# Fitting a minibinder to the sheet of an ABM domain

The binder in this study covered a β-sheet of an ABM domain-containing protein from the Terrabacteria group, along with part of a neighboring helix. This surface combines exposed hydrophobic side chains, scattered charges and a strand whose backbone can accept a partner.

Target sequence: MFARVSTYKGSPGRAVEASRQIEETTDRLRAMTGFAGAYLLIDNTSGKALTITLWESAEAMQASAAAANPLRDMVAQALGAAEPPSVEMFEVASRI

Starting binder, 81 residues: QDILKIVVAILRRAFRDDFKNDNDFDQFIYDFVAAFRNNRRDRDDDDDDDDDDDDSRLRKYTYKFKLADGRVIYITALLRD

A model of the two together, with the target as the first chain:
Amino acid sequence: MFARVSTYKGSPGRAVEASRQIEETTDRLRAMTGFAGAYLLIDNTSGKALTITLWESAEAMQASAAAANPLRDMVAQALGAAEPPSVEMFEVASRI
Amino acid sequence: QDILKIVVAILRRAFRDDFKNDNDFDQFIYDFVAAFRNNRRDRDDDDDDDDDDDDSRLRKYTYKFKLADGRVIYITALLRD
């Protein structure tokens, strides 16, 4: 299982607006092969936010990137971010 | 459970430095894990009749954490079930 993690430096008080945008974003991703889930964390006080998307394979995660990139920019705008988000990818240890 | 451990590791990497000390961060993680487990246990509360489980459906879970220093953290999880 693989994770793509995006970190945003947004503005305080944007949690409701950003959550709506992120929900729309995940509707586009959930139909893609290998999508396994998502988490959104918003520190509404500082404006920092984190999205985590989970994928069943590295291939599925890589194939999703073209759809995910512009959606990430829309989320950053909804959060009021002045800087581009940072993006990291992880291989998840096997589940047992 | 392994997914939850990885989410916790990601939170430590991305958010630990936003906390004053390890104890405050660890308390936040404990509360998050407890809330996540409780909601997962309650998801079958409606009389599931079973028959077909099309796992294409996503379910949304929203959590609000008010920390001792006044910080408010919202977590939304979208999980296939």

The binder's second strand paired with the target's backbone from A38 to N44. Its first helix lay across the sheet, its second helix touched target Y39 and L41, and its first strand reached target E23 and R30.

All structures and binding outcomes here came from computation, and none was measured. A script chose the replacements, all in the binder, and each mutant was built on and compared with the running best.

## 1. Positions 13, 78 and 80

The first mutant combined R to T at position 13, L to I at position 78 and R to N at position 80. Predicted binding was unchanged. Position 13 lost its salt bridge to target E88, while I78 added contact with target E23 and N80 hydrogen-bonded to the backbone of target F35. These changes may have offset each other. The starting design remained the running best.

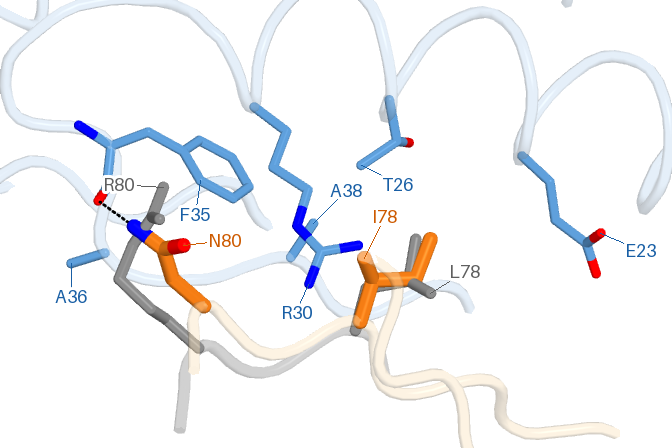
L to I at position 78 and R to N at position 80 near target E23, T26 and F35, with old side chains gray, new ones orange and target residues blue. Only one of the repeated predictions is pictured each time, with dashes for its possible hydrogen bonds; only those that persist from model to model count as bonds in the text.

## 2. Positions 32, 60, 72 and 73

Next came F to H at position 32, K to R at position 60, V to R at position 72 and I to L at position 73. This mutant underperformed badly in silico and was dropped. It could not be placed reliably on the target. The original residues had touched target Y39, E23 and the stretch from L41 to T45, so several regions were disturbed at once.

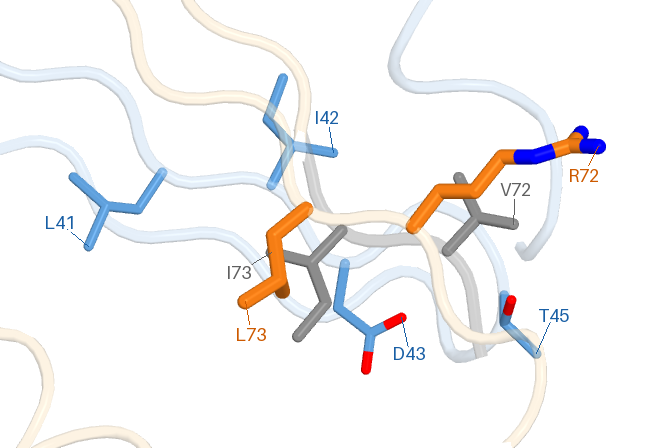
V to R at position 72 and I to L at position 73 beside target L41, D43 and T45.

## 3. Position 58

With L to W at position 58, predicted binding improved. Leucine, on the first strand, had rested against target R30 and F35. Tryptophan kept both and reached target A36 and G37, whose small size probably left room for a broad, flat ring. This became the running best.

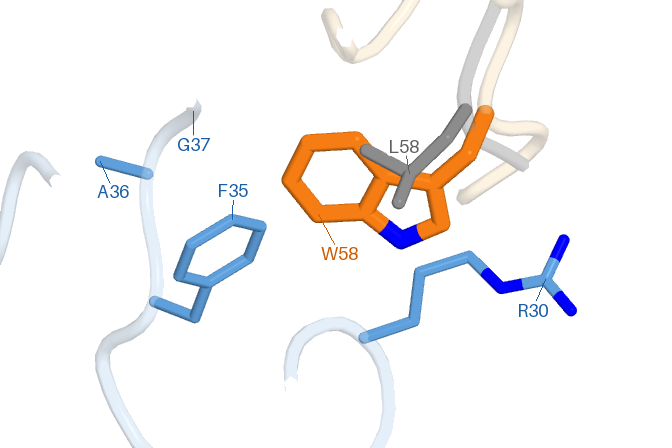
L to W at position 58 with target R30, F35, A36 and G37.

## 4. Positions 6, 28 and 75

I to S at position 6, F to M at position 28 and I to N at position 75 together made predicted binding much weaker. S6 lost target M1, although M28 settled against target L41. N75 traded contact with that leucine for a hydrogen bond to target Y39. Polar side chains may have suited this oily patch poorly. None was kept.

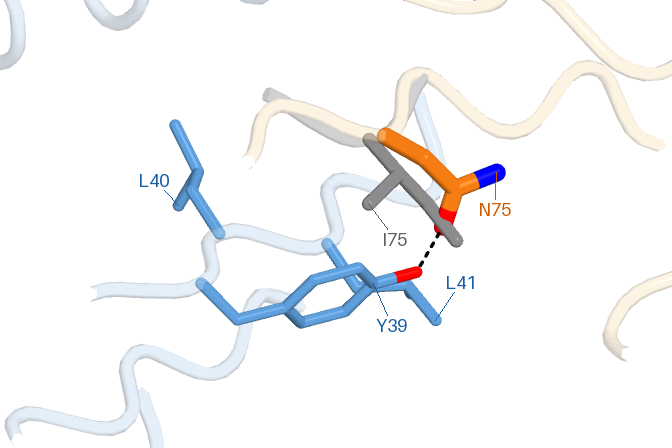
I to N at position 75 near target Y39 and L41.

## 5. Position 2

D to R at position 2 left predicted binding unchanged. Neither residue made lasting contact with the target, which probably explains why reversing the charge mattered so little. Aspartate stayed.

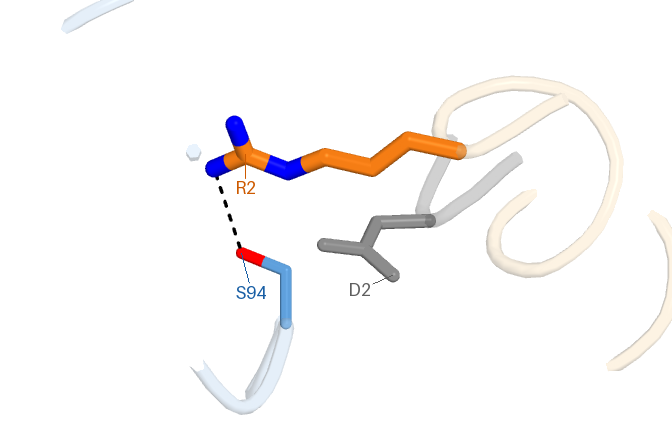
D to R at position 2 with target S94.

## 6. Position 73

I to A at position 73 was computed to be highly unfavorable. Isoleucine had leaned on target L41 and D43 from the pairing strand, and without it the binder had no dependable placement. Its bulk may have supported the interface, the binder's fold or both, and it was retained.

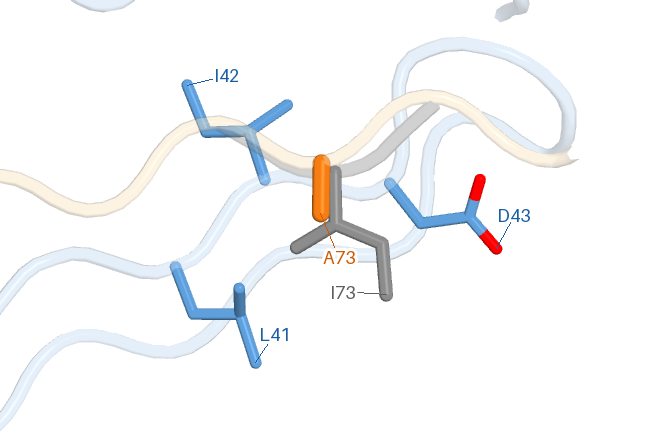
I to A at position 73 beside target L41 and D43.

## 7. Positions 14, 75 and 76

This mutant carried A to S at position 14, I to A at position 75 and T to F at position 76, and it outperformed the running best in silico. F76 kept the backbone hydrogen bond to target L40 and added side-chain contact with target S19, L40 and I42, plausibly filling space between helix and sheet. A75 only grazed the target, while binder F32 gained target L41. S14 stayed against target L50. All three were carried forward, their separate effects unknown.

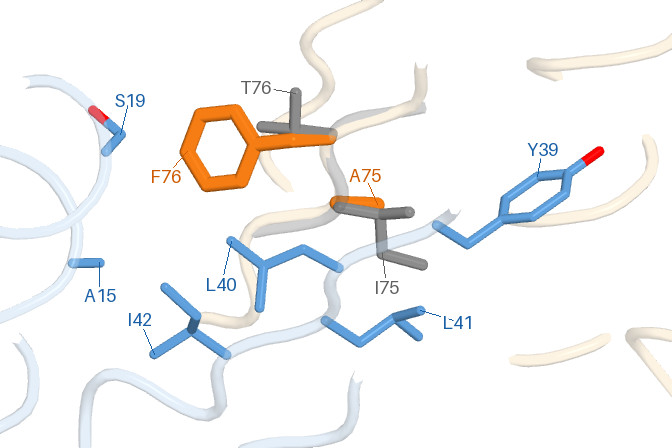
T to F at position 76 and I to A at position 75 near target S19, L40, L41 and I42.

## 8. Positions 13, 18 and 75

Predicted binding was reduced by R to K at position 13, D to E at position 18 and A to K at position 75. K13 preserved the salt bridge to target E88. The longer E18 hydrogen-bonded to target S46 but approached target D43, where like charges may have repelled. K75 brought a charge against target Y39, another possible cost. The set was discarded.

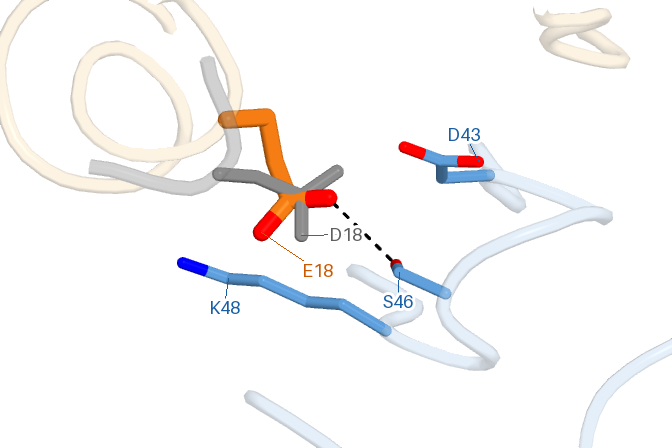
D to E at position 18 among target D43, S46 and K48.

## 9. Positions 7, 74 and 78

V to M at position 7, Y to I at position 74 and L to N at position 78 were predicted to impair binding severely. M7 still touched target Y39, and the strand kept its backbone pairing. However, I74 lost the tyrosine's contacts with target A15, V16 and N44, and N78 lost target F35 while hydrogen-bonding to target R30. Backbone pairing apparently needed side-chain support. The running best stood.

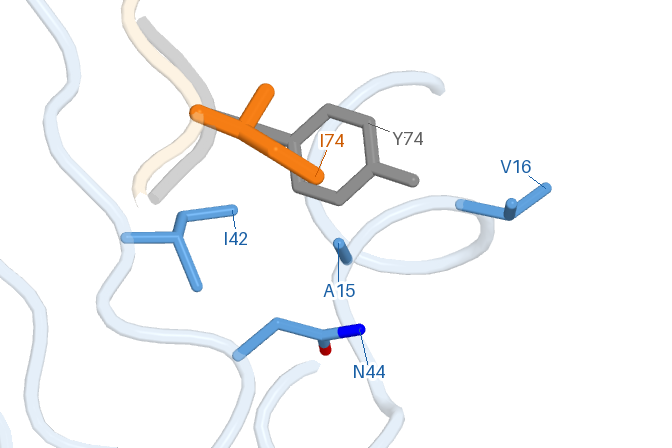
Y to I at position 74 near target A15, V16 and N44.

## 10. Position 72

After V to T at position 72, predicted binding was about the same. This position held target N44 and T45 through backbone hydrogen bonds, which the similarly shaped threonine made too. Valine remained.

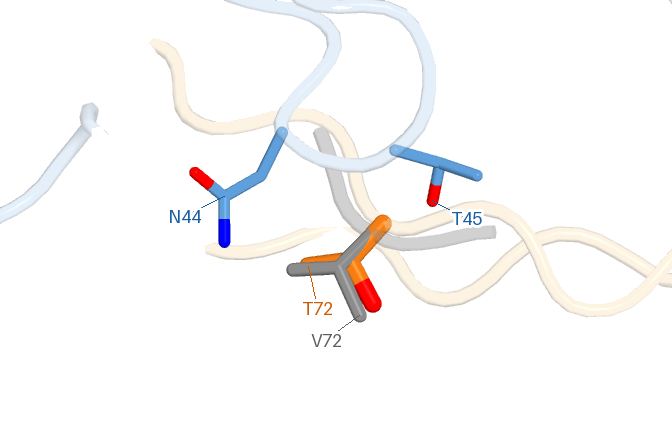
V to T at position 72 beside target N44 and T45.

## 11. Positions 7, 11, 18 and 74

The replacements were V to Y at position 7, L to R at position 11, D to S at position 18 and Y to L at position 74. Predicted binding was far weaker. The binder shifted, with R11 leaving target L41 for a salt bridge to target E88. Y7 and S18 lost their hold on the target, and L74, like isoleucine before it, missed target A15, V16 and N44. Blame could not be divided, and none was kept.

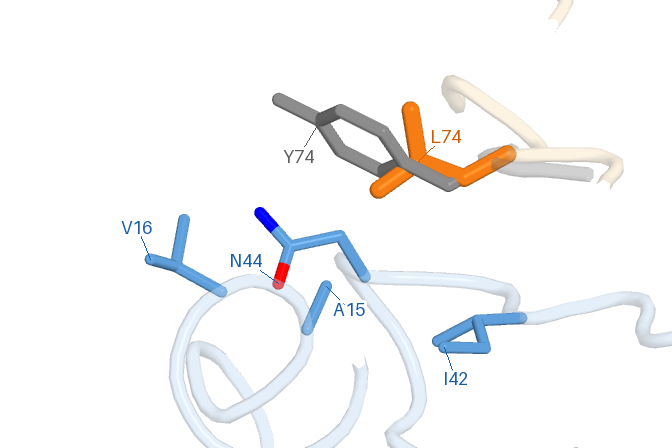
Y to L at position 74 near target A15, V16 and N44.

## 12. Position 7

V to F at position 7 underperformed in silico. The ring kept target Y39 and added target I52 and L54, but binder I3 lost target M1 and binder F32 lost target L41. A large side chain here may have propped the helices away from the sheet, so extra local contact did not help. It was rejected.

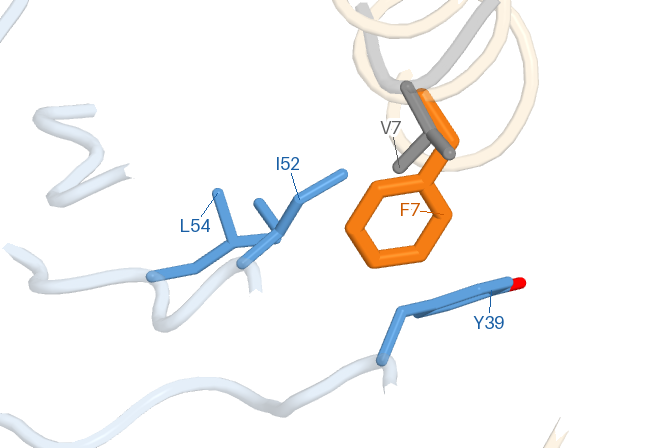
V to F at position 7 against target Y39, I52 and L54.

## 13. Positions 3, 7, 45 and 62

With I to P at position 3, V to A at position 7, D to A at position 45 and T to R at position 62, predicted binding was stronger. P3 made only glancing contact, A7 still met target Y39, and binder L4 gained a backbone hydrogen bond to that tyrosine. Smaller residues perhaps let the helix settle closer. R62 joined binder K60 in a salt bridge to target E23, while position 45 stayed clear of the target. The four entered the running best together, so none could claim the credit.

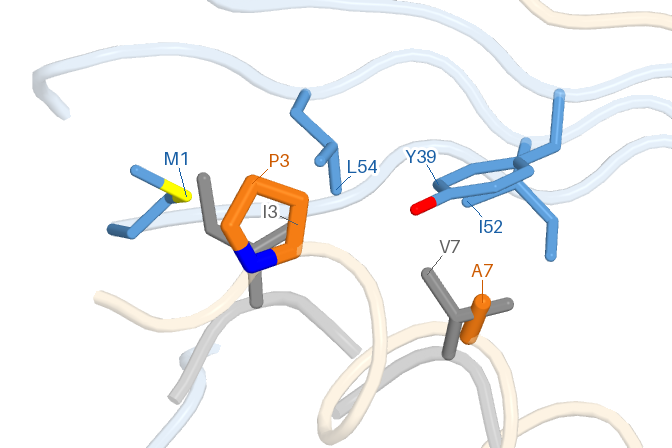
I to P at position 3 and V to A at position 7 near target M1, Y39 and L54.

## 14. Positions 2, 72 and 77

D to R at position 2, V to T at position 72 and A to V at position 77 were computed to be unfavorable together. R2 touched target S94 and T72 kept its backbone bonds. V77 still met target Y39, but binder F32 lost target L41. The first two replacements had been neutral in earlier designs, which cast suspicion on the valine. The mutant was set aside.

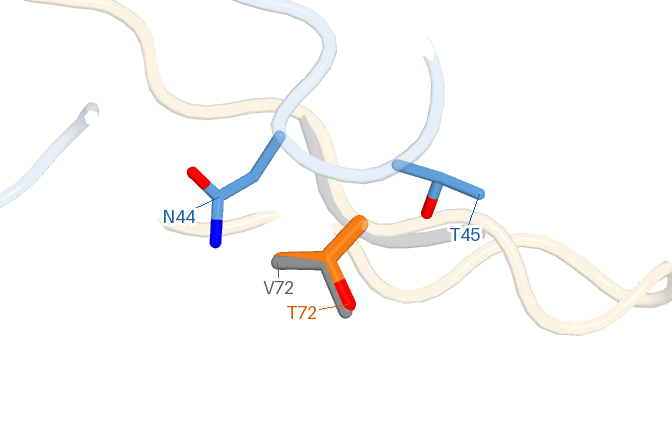
V to T at position 72 with target N44 and T45.

## 15. Position 11

L to V at position 11 made no real difference to predicted binding. The shorter side chain still reached target L41. Binder F28 lost that contact while binder F15 gained target L50, perhaps an even trade. Leucine was kept.

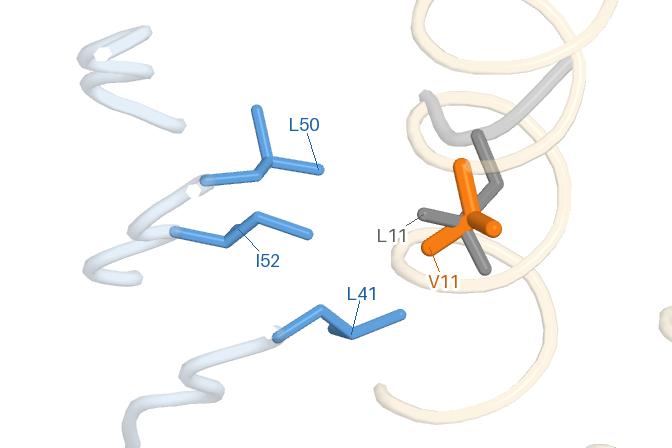
L to V at position 11 near target L41, L50 and I52.

## 16. Position 77

On its own, A to V at position 77 reduced predicted binding. Valine touched target Y39 as alanine had, but binder F32 lost target L41 and binder F36 lost target Y39. The branched side chain probably crowded the second helix, which would also explain mutant 14. Alanine stayed.

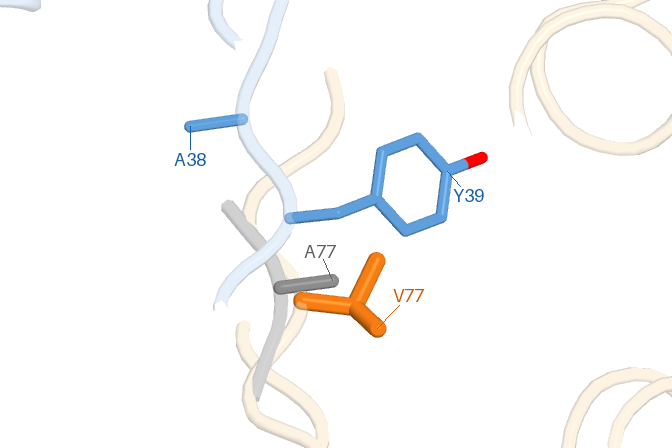
A to V at position 77 beside target A38 and Y39.

## 17. Positions 27, 31 and 72

Q to E at position 27, D to A at position 31 and V to T at position 72 left predicted binding unchanged. Positions 27 and 31, in the second helix, had no persistent target contact before or after, and T72 again preserved the backbone bonds. None was adopted.

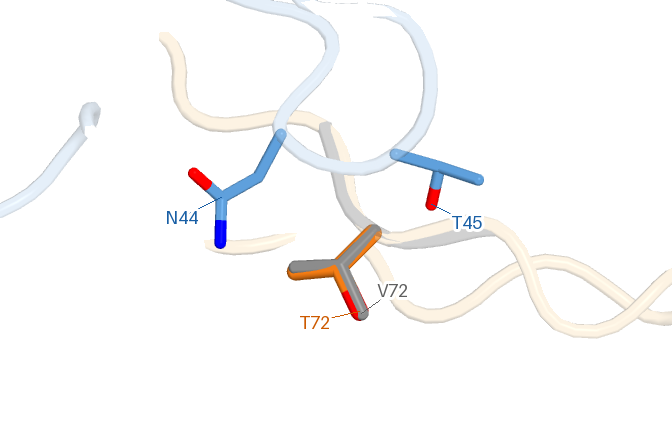
V to T at position 72 next to target N44 and T45.

## What this target wants from a binder

The best design was mutant 13, which included the replacements from mutants 3 and 7. Its predicted binding was far stronger than that of the starting design.

Final binder: QDPLKIAVAILRRSFRDDFKNDNDFDQFIYDFVAAFRNNRRDRDADDDDDDDDDDSRWRKYRYKFKLADGRVIYAFALLRD

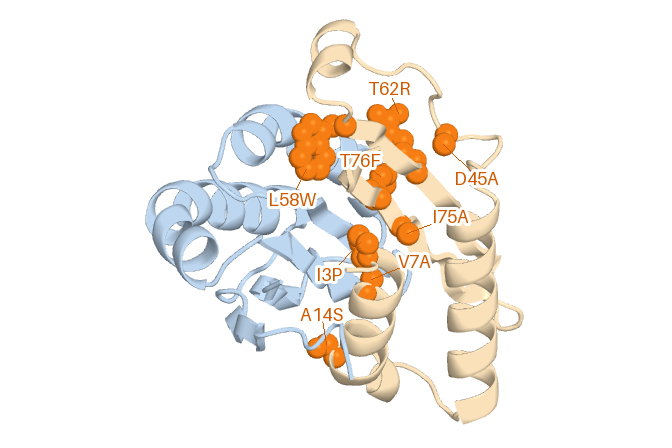
The final complex, with the target pale blue, the binder pale orange and side chains that differ from the start shown as orange spheres.

The predictions favor a binder strand paired with the target's backbone from A38 to N44 and backed by substantial side chains. The clearest evidence supports isoleucine over alanine at binder position 73, and tryptophan at position 58 over target R30 to G37. Binder Y74, F76 and L78 also suit the space between the target's helix and sheet, though they were only varied in combinations.

Around target Y39 and L41, the models prefer a close hydrophobic fit, with small side chains at binder positions 7 and 77 and aromatic cover from binder F32 and F36. At the margins, the best design paired binder K60 and R62 with target E23, binder R13 with target E88, and binder D18 with target K48.

The predictions argue against adding bulk at binder positions 7 and 77 or trimming position 73. More tentatively, they discourage polar residues at position 75 and the loss of the tyrosine at position 74.